User: A lone methionine sits midway along this largely helical site on a bZIP transcription factor. What do predictions say about editing a 94-residue minibinder against it?
Target: MGFGDTAKKIQTLADRAERTYKKISELRDEVDETQETVIDTSERVQRLENEMAEQRAVLDAVAEEVGVDLQRVSTEAHITDAEESASDGDGDTSDDGSGGA
Starting binder: NRRQIRQILRQFQRKHNRLVDEQEEEQQQLNRRQLQRIIQIRRNGDDDEDALEQLRQVVRQSIIQNQRISQKYEQKRRQLQQKMMMMVMMLLFS

Backbone model:
């Protein structure tokens, strides 16, 4: 193995390292852009959820005035079919009831 | 890769915004129907006890149905985001 062969191998490793750094930088940029997109789309959902929370407060006040049992209704609104049907062992009735498959 | 990922992100934004619009429309339609039921209860002139029980049912159903609509669309948005993330990850590691 001659001296020229070693120098060529070192240059090849340096080129590979540079391409690897470029690829890592591209991955970071793409992850950042994906994260920004998720955050931006969440803003509309947050506004809708705020409006629904305001509407819910009004409904709760009306329910108390007319004698609707808010605790039973709130429990039923968050319950999925899993509790009523005992549908499967994965019974993911979470505290928030969100995505209760 | 970057161009394909941006296309995926734009498609996700369009579909996500459409789901938000659909939820708003569905909840507004529910609210309009429940308002009509309240107006009809007042016009029927039933005695106070019958009218009060009908009003209780309108309020109960409004709470339950609004929450069910929210849960349905939250699950749809989660599935859409999971699909988008999977597609982006597949392009990143290809």

Advisor: Every structure and binding outcome here is computed, not measured. Each mutant is compared with the reference, the best design so far. Residues are the binder's unless marked as the target's.

User: Before I order Ile5 to Thr, His16 to Leu and Met84 to Gln together, do they hurt binding?

Advisor: Yes, predicted binding suffers. Ile5 rests on target Glu30 and Met84 on target Thr34, but their polar replacements hold neither. Leu16 still meets target Thr41. The binder shifts, and Arg6 loses its salt bridge to target Glu33.

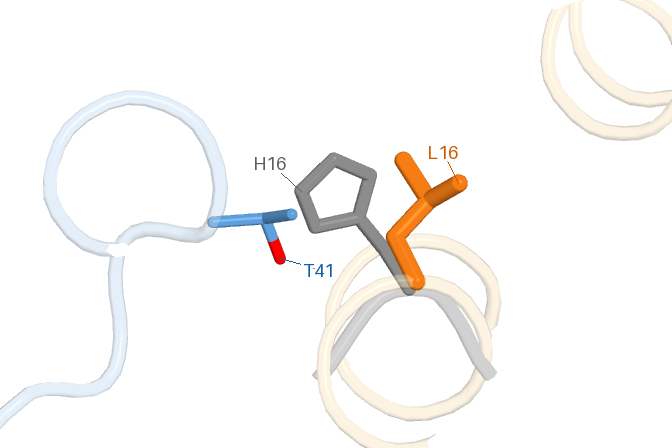
His16 to Leu, overlaid on the new pose beside target Thr41, with the old side chain gray, the new orange and the target blue. These views use one predicted model apiece and draw its polar contacts as dashes; the text follows the consensus of the predictions, so the two can differ.

User: Do Arg56 to Tyr, Ser62 to Ile and Asn66 to Tyr leave affinity intact?

Advisor: No, predicted affinity drops sharply, and no reliable complex emerges. In the reference, Arg56 hydrogen-bonds to the backbone of target Val66, while Ser62 and, faintly, Asn66 touch target Leu59. Losing that bond or crowding the leucine could be responsible.

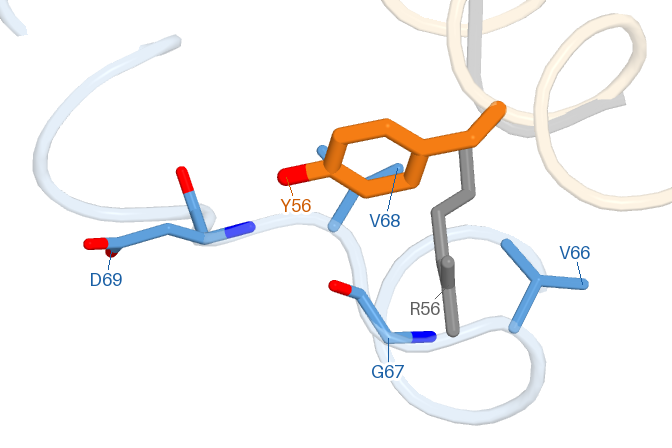
Arg56 to Tyr, overlaid on the earlier pose near target Val66 and Val68.

User: Would the Gln23 to Ile mutant bind less well than the reference?

Advisor: Yes, far less well in the prediction, which finds no convincing arrangement. Gln23 lies against target Leu48. Isoleucine looks like a natural partner for leucine, but branching so near the backbone may fit poorly here.

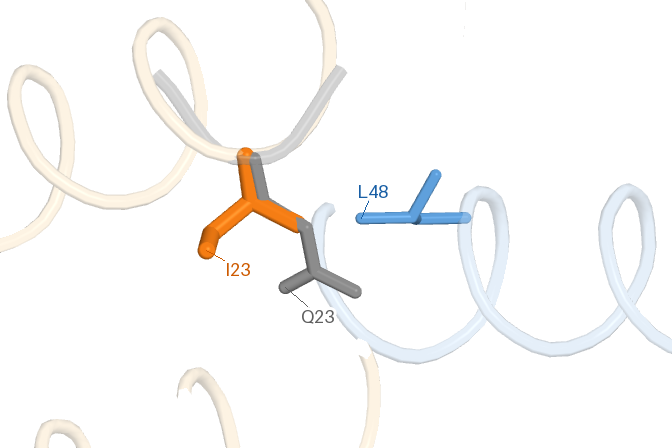
Gln23 to Ile, overlaid on the earlier pose beside target Leu48.

User: How do His16 to Lys, Glu24 to Pro and Leu92 to His alter the interaction?

Advisor: The modelled interaction is greatly diminished, with docking uncertain. Proline removes Glu24's salt bridge to target Arg44 and probably distorts the first helix. The other edits may disturb His16's contact with target Thr41 and Leu92's with target Leu27 and Glu30.

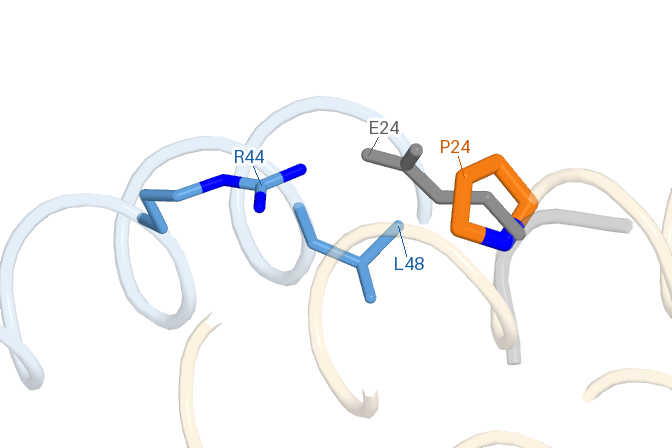
Glu24 to Pro, overlaid on the earlier pose near target Arg44 and Leu48.

User: Before I order Phe12 to Gln, Gln67 to Asn and Arg77 to Val, do they hurt binding?

Advisor: Yes, predicted binding suffers badly, leaving no trustworthy pose. Phe12 covers target Thr37 and Thr41, Gln67 meets target Ala77, and Arg77 meets target Val45. Each replacement is smaller, so packing may thin at three places.

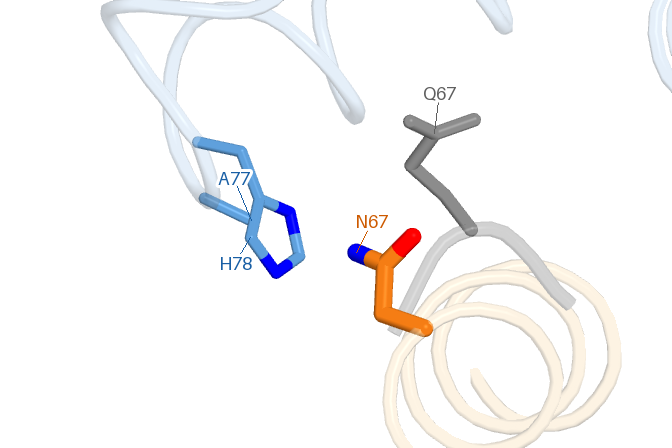
Gln67 to Asn near target Ala77 and His78.

User: Do Leu9 to Arg and His16 to Gln leave affinity intact?

Advisor: No, computed affinity drops. Leu9 packs against target Glu33, Thr34 and Thr37. Arg9 forms salt bridges with target Glu30 and Glu33, and Gln16 still touches target Thr41. But the binder moves, and Ile5, Arg6 and Phe12 lose contacts, perhaps outweighing the gains.

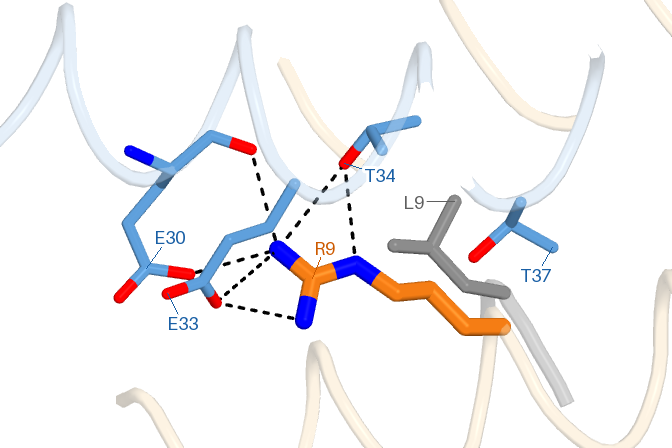
Leu9 to Arg near target Glu30, Glu33, Thr34 and Thr37.

User: Would a mutant with Arg6 to Lys and Gln13 to Arg bind less well?

Advisor: No, it is predicted to bind better, and becomes the reference. The pose shifts, and position 6 swaps its salt bridge from target Glu33 to Glu26. Gln13 only packs on target Thr37 and Thr41, whereas Arg13 pairs with target Glu30 and hydrogen-bonds to its backbone and to target Thr34. Long, positive side chains seem to suit this acidic stretch, though neither edit is tested alone.

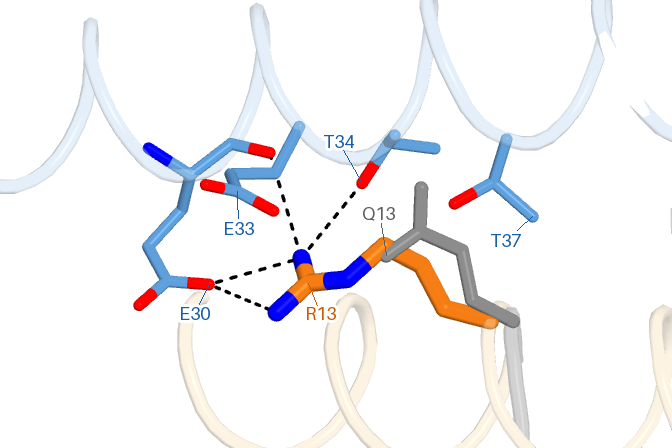
Gln13 to Arg, overlaid on the new pose near target Glu30, Glu33, Thr34 and Thr37.

User: How does Arg18 to Glu alter the interaction?

Advisor: It leaves the predicted interaction essentially unaltered. Neither side chain touches the target steadily, which probably explains why reversing the charge matters little. Arg18 stays.

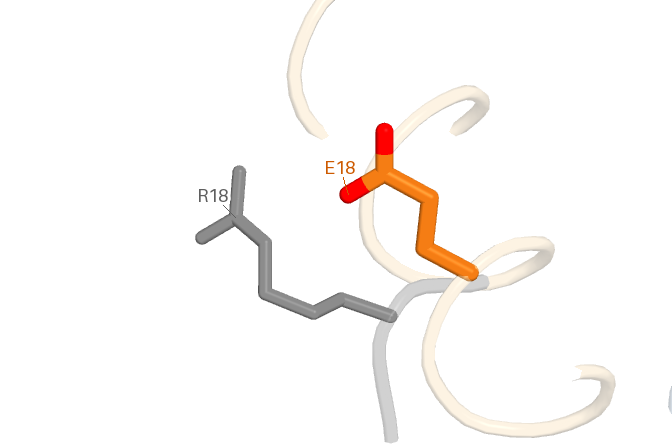
Arg18 to Glu, with no target residue close enough to draw.

User: Before I order Lys6 to Tyr with Arg56 to Trp, do they hurt binding?

Advisor: Yes, predicted binding suffers heavily. Tyr6 packs on target Glu26, Leu27 and Glu30 but forfeits the salt bridge. Trp56 spreads across target Leu59, Ala63 and Leu70 but loses the backbone bond to target Val66. The binder shifts, and extra packing apparently cannot replace those polar links.

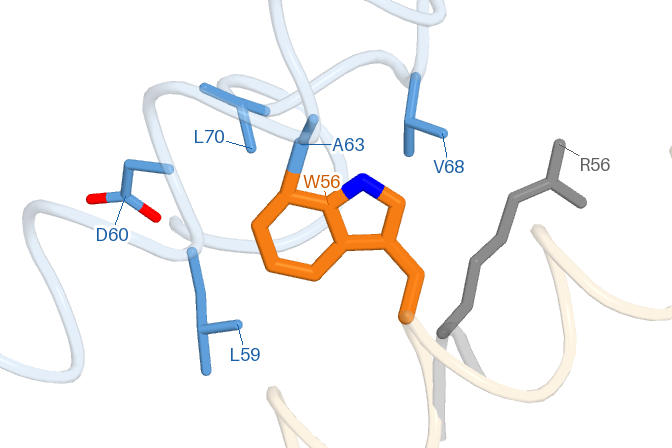
Arg56 to Trp, overlaid on the new pose near target Leu59, Ala63, Val68 and Leu70.

User: Does Asn17 to Ile leave affinity intact?

Advisor: Predicted affinity actually increases, so Ile17 joins the reference. Asn17 only grazes target Thr37, Thr41 and Arg44, while isoleucine settles against target Thr37. Threonine's methyl group plausibly favors a nonpolar neighbor.

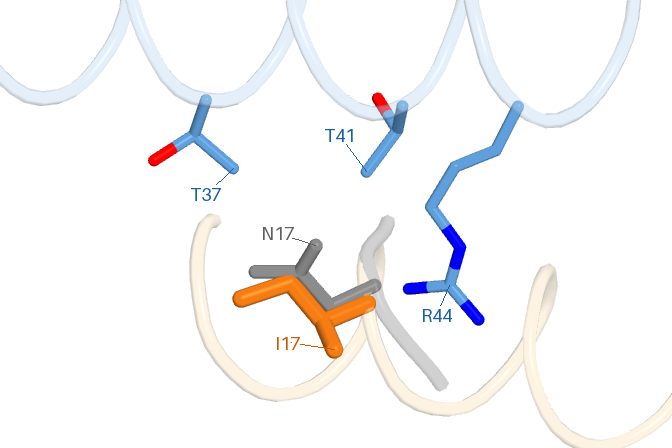
Asn17 to Ile near target Thr37, Thr41 and Arg44.

User: Would a mutant with Leu9 to Asp, Glu24 to Asp and Leu52 to Met bind less well?

Advisor: Yes, much less well by prediction, with no dependable placement. Leu9 lies against target Glu30, Val31 and Thr34, where aspartate would probably be repelled. Asp24 has less reach toward target Arg44, and Met52 changes the side chain facing target Val66. Their separate costs are unknown.

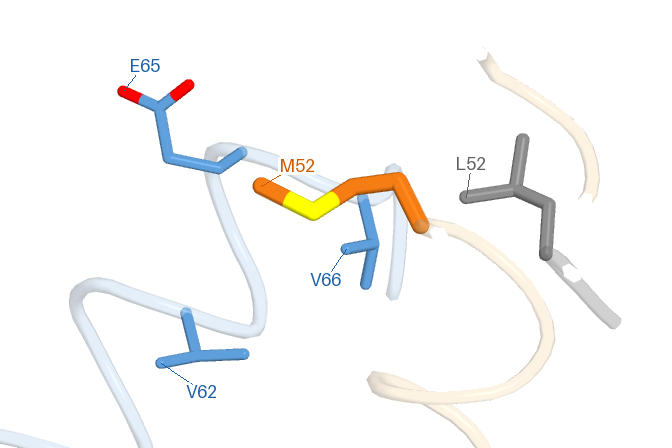
Leu52 to Met, overlaid on the earlier pose near target Val62, Glu65 and Val66.

User: How do Arg10 to Leu and Leu52 to Phe alter the interaction?

Advisor: The computed interaction is diminished. Arg10 forms a salt bridge with target Glu30, which Leu10 hardly reaches. Phe52 keeps leucine's contact with target Val66, while His16 loses target Thr41. The missing charge is a plausible cause, but the ring may contribute.

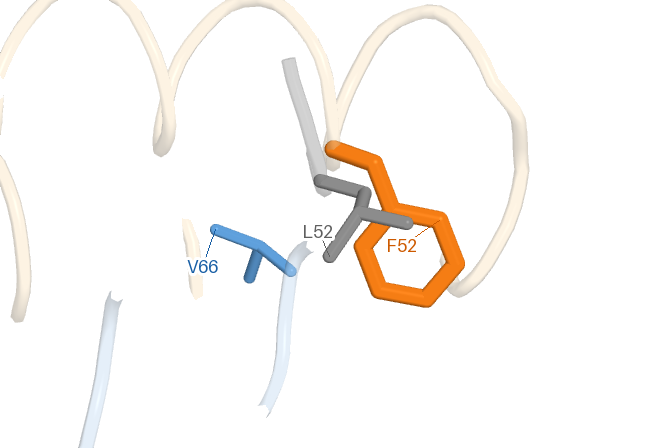
Leu52 to Phe beside target Val66.

User: Before I order Arg10 to Lys with Gln23 to Tyr, do they hurt binding?

Advisor: No, the pair is essentially neutral in the prediction, and the reference stands. Lys10 touches target Glu30 without the salt bridge. Tyr23 keeps target Leu48, adds target Val45 and hydrogen-bonds to target Glu49. Gains and losses may cancel.

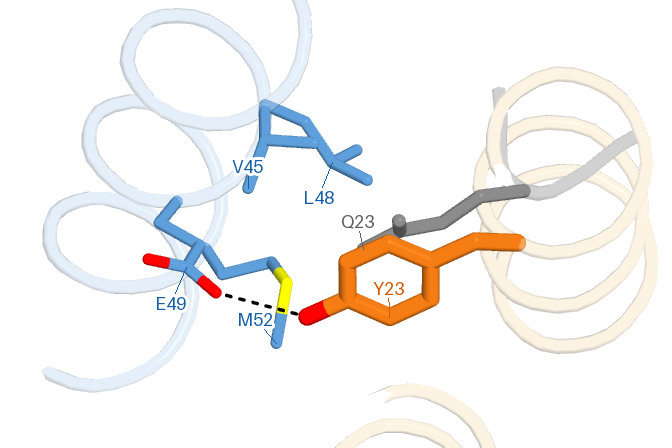
Gln23 to Tyr near target Val45, Leu48 and Glu49.

User: Does Arg56 to His leave affinity intact?

Advisor: No, predicted affinity drops. Arginine packs on target Val66 and Val68 and bonds to the former's backbone, while histidine makes no lasting contact. Ser62 and Ile63 also lose contacts. This single edit suggests that arginine's reach and hydrogen bonding matter here.

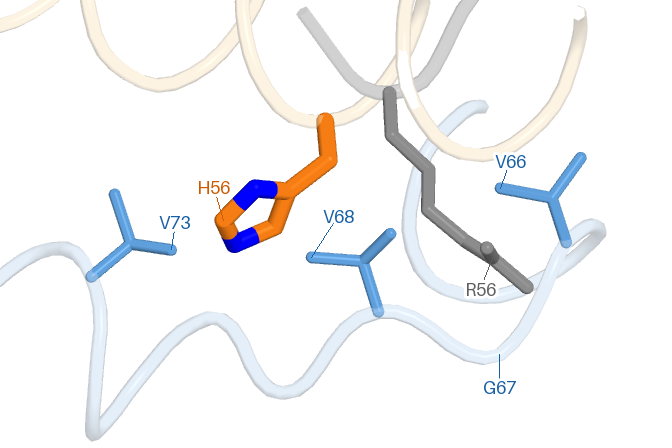
Arg56 to His near target Val66, Val68 and Val73.

User: Would a mutant with Arg13 to Gln, Gln27 to Lys and Arg77 to His bind less well?

Advisor: Yes, it is expected to bind far less well. Gln13 keeps the hydrogen bond to target Thr34 but loses salt bridges to target Glu30 and Glu33, and Lys6 loses its own. Lys27 trades target Leu48 for a salt bridge with target Glu51, and His77 still meets target Val45. Weaker pairing with the acidic stretch is the likeliest explanation.

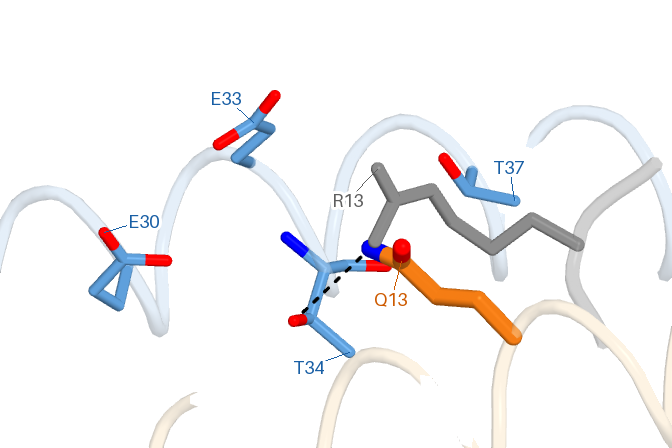
Arg13 to Gln near target Glu30, Glu33, Thr34 and Thr37.

User: How do Arg2 to Ile, Ile63 to Phe and Glu74 to Lys alter the interaction?

Advisor: The predicted interaction is enhanced, and all three enter the reference. Ile2 gives up a salt bridge to target Glu26 but packs on target Lys23 without arginine's like charge. Phe63 keeps target Arg56 and Val73, exchanging target Leu59 for Leu70 and Ser74. Position 74 makes no steady contact either way. Less repulsion and broader packing may both help.

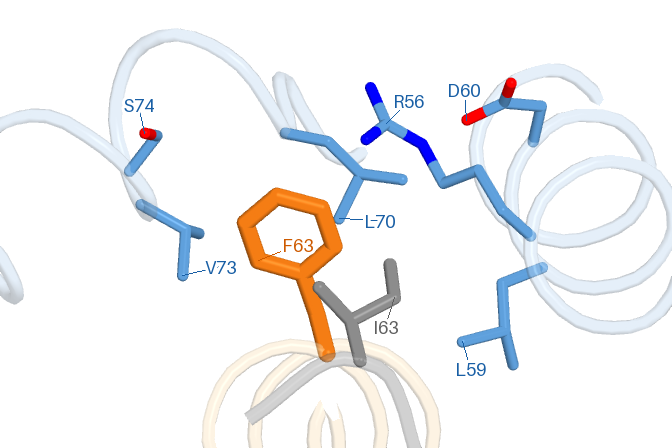
Ile63 to Phe near target Arg56, Leu59, Leu70, Val73 and Ser74.

User: Which design is best overall?

Advisor: The one carrying Ile2, Lys6, Arg13, Ile17, Phe63 and Lys74, which is predicted to bind far better than the start.
Final binder: NIRQIKQILRQFRRKHIRLVDEQEEEQQQLNRRQLQRIIQIRRNGDDDEDALEQLRQVVRQSFIQNQRISQKYKQKRRQLQQKMMMMVMMLLFS

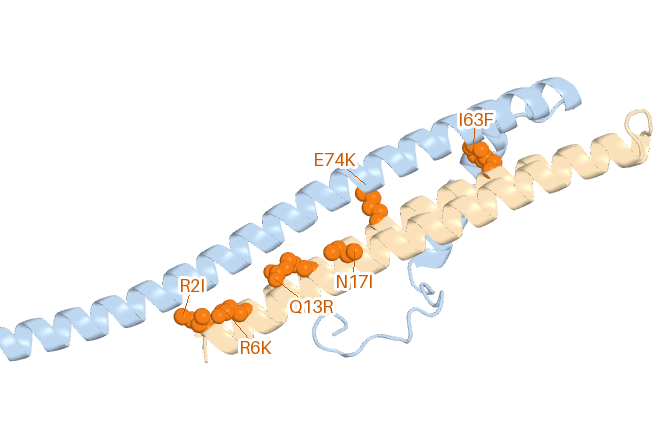
The final complex, with the target pale blue, the binder pale orange and the changed side chains as orange spheres.

User: What does this target want from a binder?

Advisor: The predictions favor positive side chains at binder positions 6, 10 and 13, facing target Glu26, Glu30 and Glu33, with nonpolar Leu9, Phe12 and Ile17 along target Val31, Thr34, Thr37 and Val38. Farther along, Asp21 and Glu24 pair with target Arg44, and Gln23 meets target Leu48. On the second helix, they favor Arg56 reaching the backbone of target Val66, with Leu52 alongside and a large hydrophobic residue at 63 against target Leu70 and Val73.

They argue against rings at 56 and isoleucine at 23. Less certainly, since these edits come in groups, they disfavor charge at 9, proline or a shorter acid at 24, and smaller side chains at 12 and 13.